Client: My target is a DUF302 domain-containing protein from a Saprospiraceae bacterium, possibly just one domain of it.

Target sequence: MKQQQQIIAVPHPQEWANFSQGENRKQLLVVSGDELPATEEQIDFLQKILSAVQHDLQQDALFLNTTRAQRLSFTQICRATPVQNTLVFGLQPAELGLHWRLPPYRVFRRQERAFLFADPLRELQQNQELKRQLWEALQAMFKPESK

Starting minibinder, 94 residues: MKLEYEVSKDSINVQIILDNEEDYKKVKKKIEKDIDYLSYQPGIFDIWPEKIKLSNGKVIILIRFDGIETKEDMEIIKKVLEELKDFLKELDKN

Co-folded model of the target and the binder:
């Protein structure tokens, strides 16, 4: 008896627009990925972090509140809206289609774009050392270029 | 072993059909090395590899390259894929 061939879904990046919020006035992409979407408390925490570097999450950024189960494409997002800086909580570069081996909390610059990868917001809320590392990295990311 | 790819304006879709898991073991390292080489090219483009094991024992590897902005990046990817295709043909001879 022949085995029935199993139908296999072709993997595609998820459409990102339905997960997005914000006006993106400063060309900042912010992605939060964990096992569950970020809670209101975690988003409030994120807003406080961004305020400390003169960014308003709603006005200045494009915020994607997603999970590790969602396959999101960095380049698909960039085709739709300009992105100069990318801040990612809880996902590795490969989970955005970028197969880079980057240390967390260190600004990586490529083609005049900057990237910063950090732990999930859930973990940052509970860890002062991670908050300190994030703060130093954010200062580096948004530091005015010397002359 | 069979590799085919389709080129679009800013993407390349790759399908590699392998007869079984043993064939996958023979090619896994080469595919991983090729993806790593491509990820460190100067251009930024997405790479989405996926391994699918079918109920009949065949293994399908899907690789999507997306967001390819330059002809130079497109040609580098094509060159790697043609070399990988040749690699698979040589393994089939043995």
């Amino acid at each position: 008896m022949k085995q029935q061939q199993q139908i296999i879904a072709v993997p595609h990046p998820q459409e990102w627009a339905n997960f997005s919020q914000g006006e993106n006035r400063k060309q900042l992409l912010v992605v939060s990925g964990d096992e569950l979407p970020a809670t209101e408390e975690q988003i409030d925490f994120l807003q406080k972090i961004l305020s400390a570097v003169q960014h308003d999450l709603q006005q200045d950024a494009l915020f994607l509140n997603t999970t590790r189960a969602q396959r999101l494409s960095f380049t698909q997002i960039c085709r739709a809206t300009p992105v100069q800086n990318t801040l990612v909580f809880g996902l590795q570069p490969a989970e955005l289609g970028l197969h880079w081996r980057l240390p967390p909390y260190r600004v990586f610059r490529r083609q005049e774009r900057a990237f910063l990868f950090a732990d999930p917001l859930r973990e940052l809320q509970q860890n002062q050392e991670l908050k300190r590392q994030l703060w130093e990295a954010l200062q580096a990311m948004f530091k005015p270029e010397s002359k | 072993m069979k590799l085919e790819y389709e080129v679009s304006k800013d993407s390349i879709n790759v399908q590699i059909i392998l007869d079984n898991e043993e064939d996958y073991k023979k090619v896994k390292k080469k595919i991983e090395k090729d993806i790593d080489y491509l990820s460190y090219q100067p251009g930024i483009f997405d790479i989405w590899p996926e391994k699918i094991k079918l109920s009949n024992g065949k293994v399908i590897i899907l690789i999507r390259f997306d967001g390819i902005e330059t002809k130079e990046d497109m040609e580098i990817i094509k060159k790697v894929l043609e070399e990988l295709k040749d690699f698979l043909k040589e393994l089939d001879k043995n």

Where is the site?

Consultant: Mainly along target residues R71 to R79 and E95 to R101, plus R110 and Q111. The binder meets them chiefly with helix 1, strand 3 and the loop between. All structures and binding effects here are computed predictions, with nothing measured.

Client: Would I regret ordering Y40→E?

Consultant: No, predicted binding improves, making this design the running best. In binder helix 1, tyrosine hydrogen-bonds to the backbone of target R101, whereas glutamate only grazes target R110. Negative charge may suit these arginines, but the contacts alone don't explain the gain.

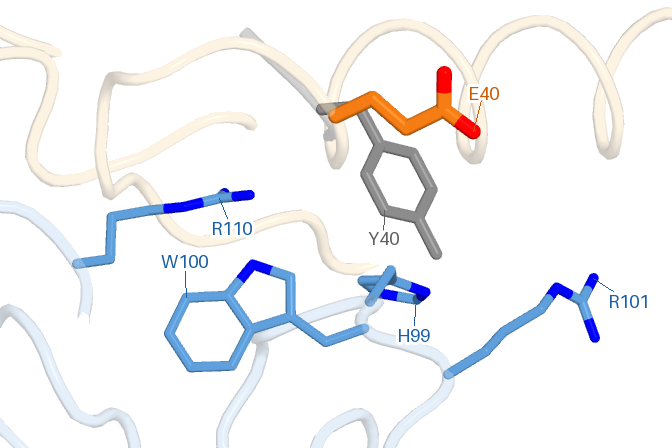
Y40→E near target H99, W100, R101 and R110, with the old side chain gray, the new one orange and target residues blue. Here and below, any dashes link polar atoms that lie close in one sampled model; the discussion ignores those that don't recur across predictions.

Client: With W48→N, does the binder hold on any differently?

Consultant: Yes, its predicted hold is far weaker. The strand 3 tryptophan lies against target R71 to S73 and E95 to G97; with asparagine, the binder has no reliable placement. A small polar group probably cannot cover that surface.

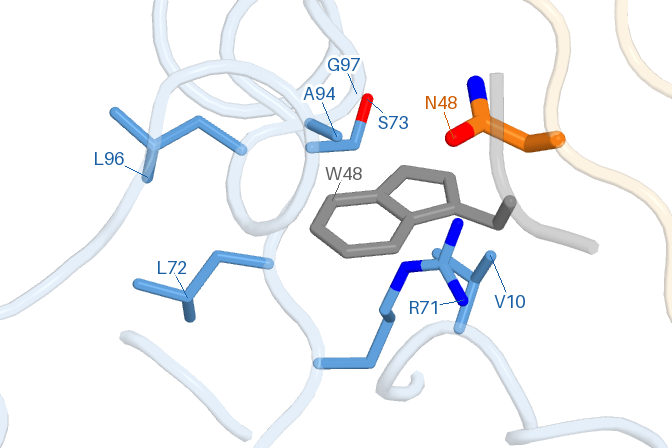
W48→N near target R71, L72, L96 and G97.

Client: Does S39→K + W48→L + R64→E make it less sticky?

Consultant: Yes, far less in the prediction, with no dependable complex. Beforehand, binder S39 hydrogen-bonds to target H99 and R110, and binder R64 rests against target V10. Losing the tryptophan again is a plausible cause, though no swap is isolated.

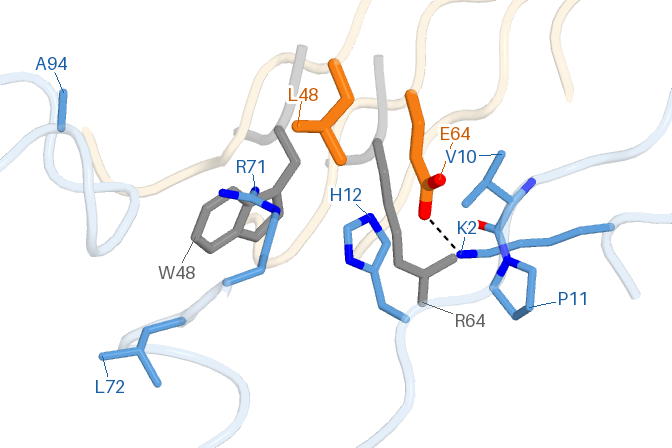
W48→L + R64→E near target V10, R71 and L72.

Client: After F45→R, does binding go down?

Consultant: Yes, predicted binding drops sharply, and the docking becomes uncertain. This binder loop phenylalanine only brushes target T75, G97 and L98, so contacts explain little. It may support the loop, or positive charge may be unwelcome here.

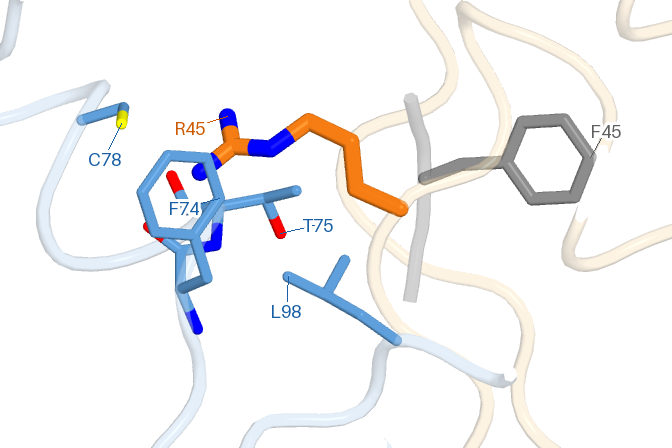
F45→R laid onto the earlier pose, near target F74, T75, C78 and L98.

Client: Should F45→M go into affinity maturation?

Consultant: No, it is predicted to undermine binding. Methionine keeps the same light contacts, but target H99 loses a backbone hydrogen bond from binder I47 and its contact with binder P49. Perhaps the ring helps position strand 3.

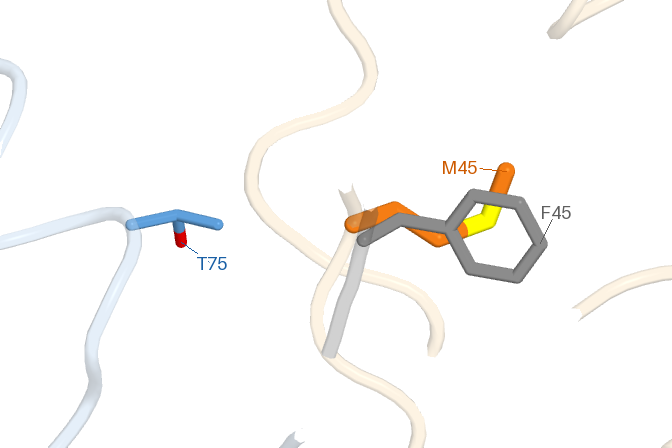
F45→M near target T75.

Client: Would I regret E4→P + D46→W + R64→K?

Consultant: Probably; predicted binding is far worse, with no settled arrangement. Binder E4 has no lasting contact and binder R64 touches target V10, while D46, on strand 3, hydrogen-bonds to target S73 and T75. Tryptophan could forfeit those bonds, and proline could distort strand 1.

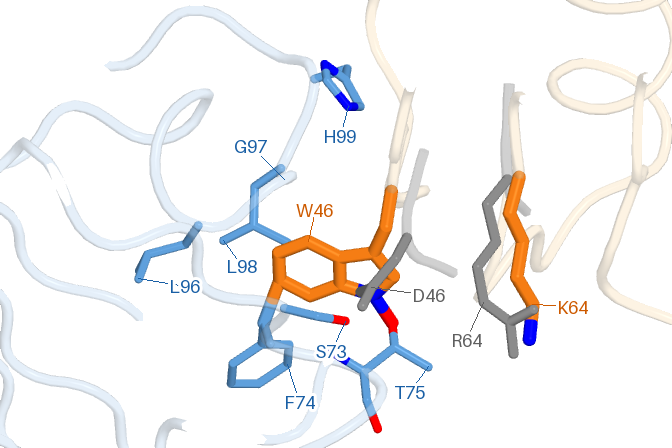
D46→W + R64→K near target S73, F74, T75 and G97.

Client: Does P42→F change the hold?

Consultant: Yes, the modelled hold is much poorer, and no clear binding position emerges. This binder proline's backbone hydrogen-bonds to target Q111, and its rigidity may shape the loop in a way phenylalanine cannot.

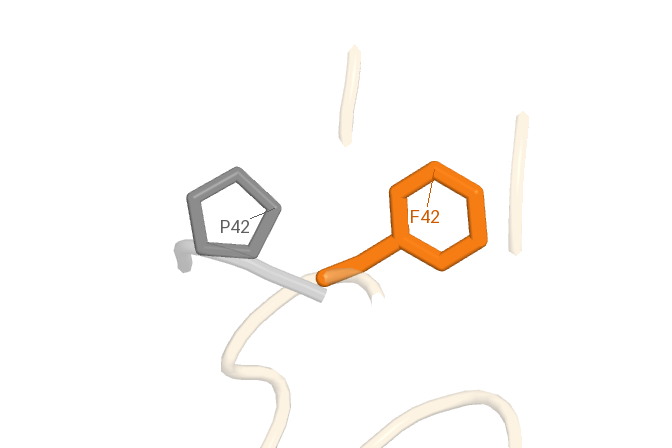
P42→F laid onto the earlier pose, with no target residue close enough to draw.

Client: Is D36→P + D46→Q + E50→S less sticky?

Consultant: Yes, it is predicted to be far less sticky, with no trustworthy placement. The swaps remove salt bridges from binder D36 to target R101 and binder E50 to target R71, and alter the partner of target S73 and T75. Proline may also disrupt helix 1, but the effects are entangled.

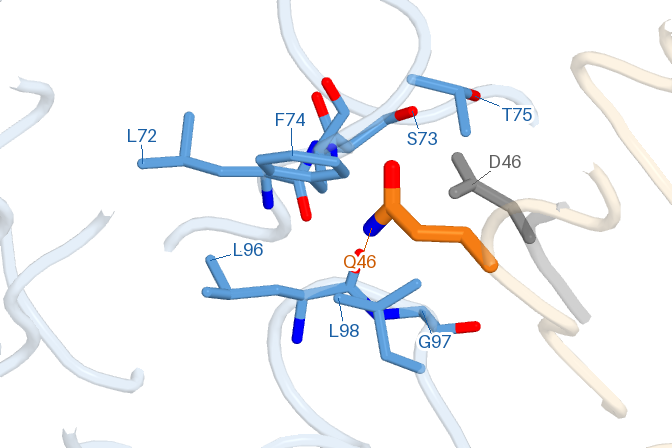
D46→Q laid onto the earlier pose, near target S73, F74 and T75.

Client: Does binding fall with E6→L + N13→D + P42→Y?

Consultant: Yes, computed binding falls steeply, leaving the complex unresolved. Beforehand, binder E6 skims target I7, and binder N13 lies against target V10. Replacing the loop proline with an aromatic again could be enough, though the others may contribute.

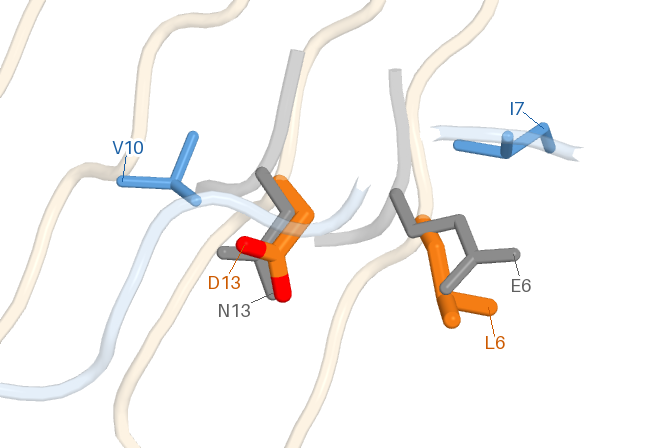
N13→D + E6→L near target I7 and V10.

Client: Does E50→I belong in affinity maturation?

Consultant: It's optional; predicted binding is about the same, so the running best stays. This strand 3 position trades contact with target P11 and the R71 salt bridge for contact with target V10, while binder E4 meets target I7. The new packing may offset the loss.

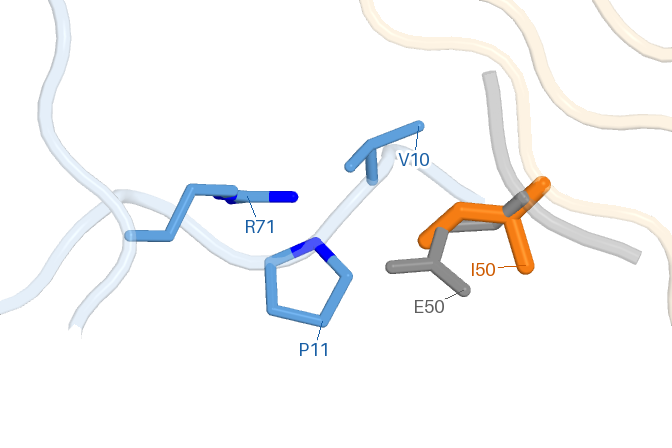
E50→I near target V10, P11 and R71.

Client: Is E50→Q an order I'd regret?

Consultant: Not really; expected binding hardly changes, though the swap isn't kept. Glutamate only grazes target I7 to A9, and target R71 loses both the salt bridge and its contact with binder W48. That bridge looks dispensable.

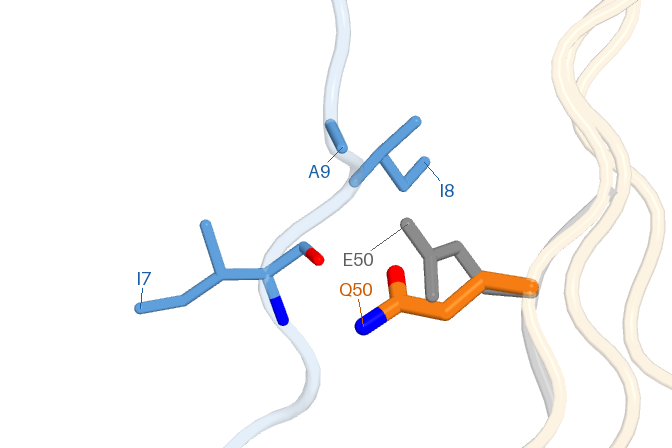
E50→Q, with the old binder laid onto the new pose, near target I7, I8 and A9.

Client: Does E6→I hold on differently?

Consultant: Not really; the predicted hold is much as before, and E6 stays. On binder strand 1, glutamate scarcely reaches target I7 and isoleucine makes no lasting contact, suggesting a peripheral position.

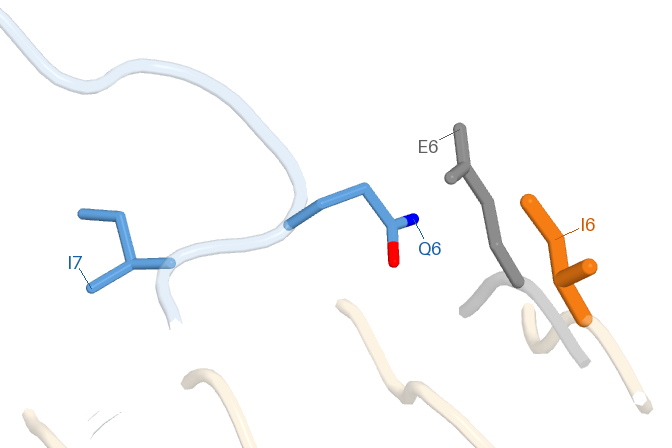
E6→I near target Q6 and I7.

Client: Does E40→V + F45→L + D46→F reduce stickiness?

Consultant: Yes, predicted stickiness drops greatly, with no convincing docking. Binder E40 and F45 make only light contacts, while phenylalanine cannot replace the aspartate's hydrogen bonds to target S73 and T75. Any of the swaps could contribute.

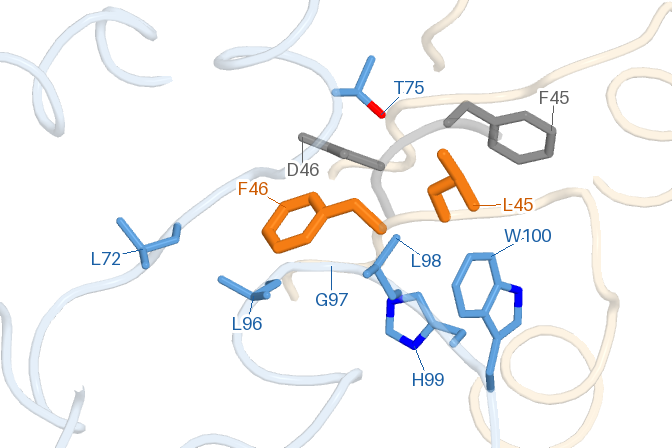
D46→F + F45→L near target L72, T75, G97 and L98.

Client: After D46→Q alone, does binding go down?

Consultant: No, predicted binding goes up, and the swap joins Y40→E in the running best. Instead of bonding to target S73 and T75, glutamine hydrogen-bonds to the backbone of target L72, F74 and L96. Its longer reach probably helps. The earlier loss involving this swap therefore likely reflects its companions, especially D36→P.

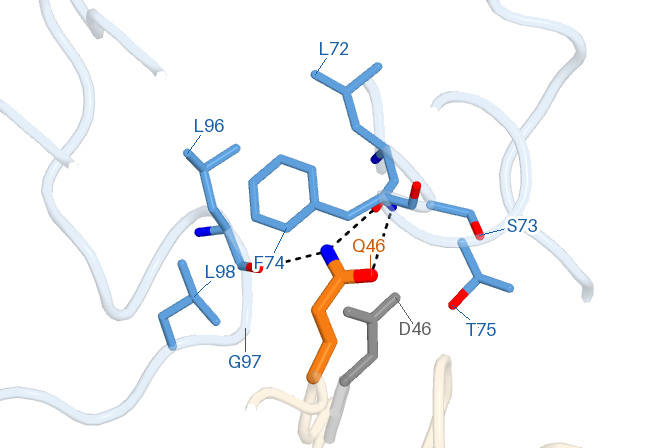
D46→Q near target L72, F74, L96 and G97.

Client: Should Q46→E go into the maturation round?

Consultant: It's optional; modelled binding is about level, so the running best keeps glutamine. Glutamate switches to hydrogen bonds with target S73 and T75 and the backbone of F74 and T75. Either polar group seems to serve at this length.

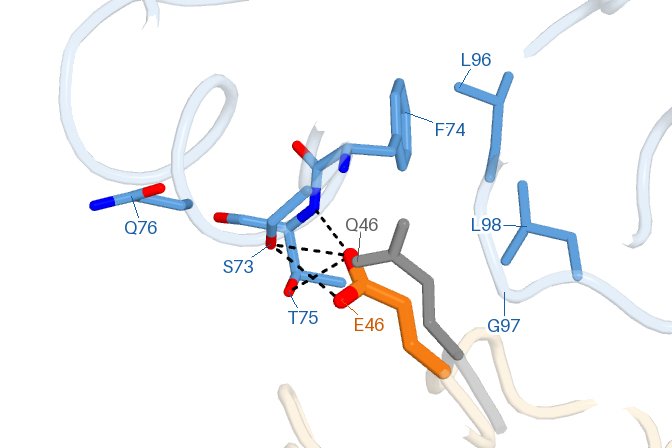
Q46→E near target S73, F74, T75 and G97.

Client: Would I regret ordering D36→E?

Consultant: Not really; predicted binding is essentially unchanged, and D36 stays. The helix 1 salt bridge to target R101 disappears with nothing replacing it, so it probably contributes little.

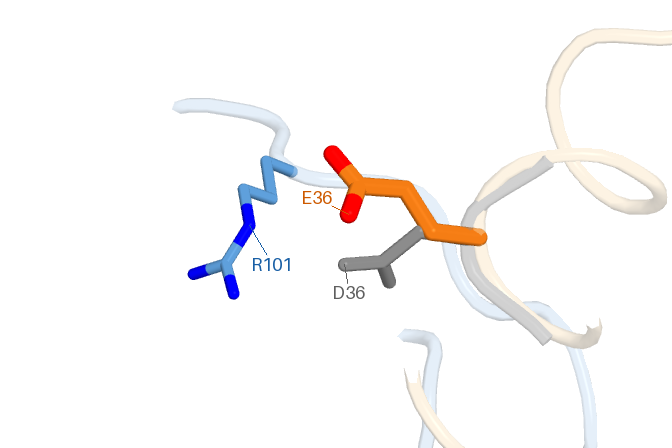
D36→E near target R101.

Client: With N13→A + Q46→E + G67→I, is the hold any different?

Consultant: Yes, it is predicted to hold on better, and this design becomes the running best. Alanine gives up strand 2's contact with target A9, and glutamate again bonds to target S73 through T75. At binder loop position 67, the backbone hydrogen bond moves from target T75 to R79. Binder D10 and G43 gain backbone bonds to target R79 and R110, respectively. Since Q46→E alone is neutral, the gain presumably needs at least one of the other swaps.

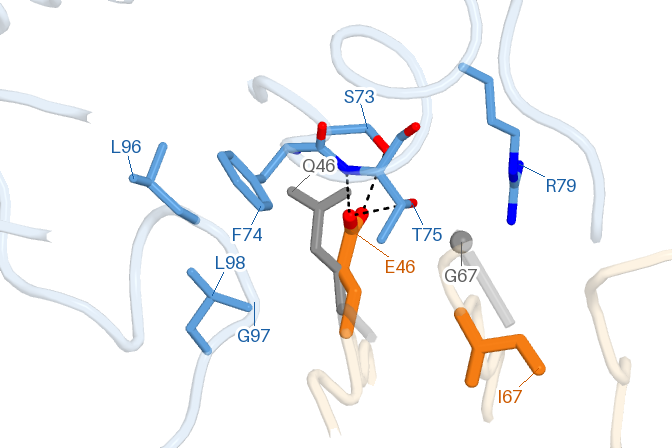
Q46→E + G67→I near target S73, F74, T75 and R79.

Client: Does E46→L make it less sticky?

Consultant: Yes, far less by prediction, and the binder can't be placed reliably. Leucine's side chain cannot make glutamate's hydrogen bonds to target S73, F74 and T75, which suggests this spot needs a polar partner.

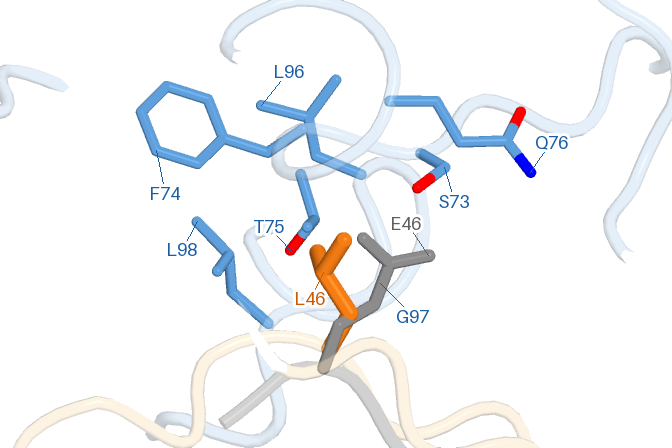
E46→L near target S73, F74, T75 and G97.

Client: Which design is best overall?

Consultant: The one carrying N13→A + Y40→E + D46→E + G67→I. It is predicted to bind far better than the start, and its interface is modelled with confidence.

Its sequence: MKLEYEVSKDSIAVQIILDNEEDYKKVKKKIEKDIDYLSEQPGIFEIWPEKIKLSNGKVIILIRFDIIETKEDMEIIKKVLEELKDFLKELDKN

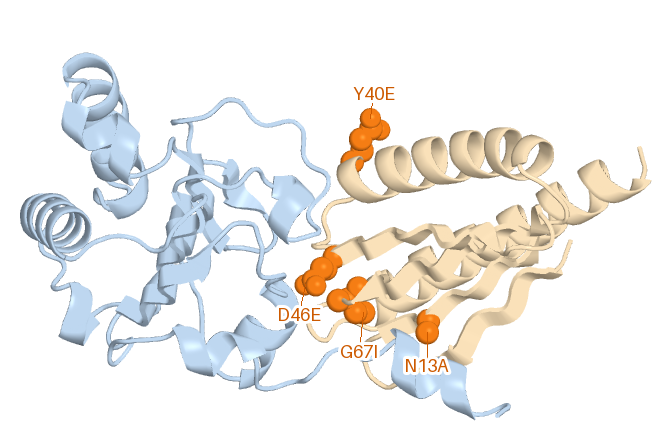
The whole final complex, with the target pale blue, the binder pale orange and side chains that differ from the start as orange spheres.

Client: So what does this target want from a binder?

Consultant: The predictions favor glutamate or glutamine at binder position 46, hydrogen-bonding around target F74, and tryptophan at 48, covering target R71 and E95 to G97. Between them, binder I47 pairs backbone to backbone with target G97, while binder I44 nestles among target F74, W100 and F115; neither isoleucine is tested by a swap.

They also favor keeping binder P42 and F45, probably for loop shape, and glutamate over tyrosine at 40. Binder A13 and I67 are supported only in combination. The salt bridges from binder D36 and E50 appear negotiable. The changes to avoid are a hydrophobic side chain at 46, a smaller one at 48, an aromatic at 42, and arginine or methionine at 45.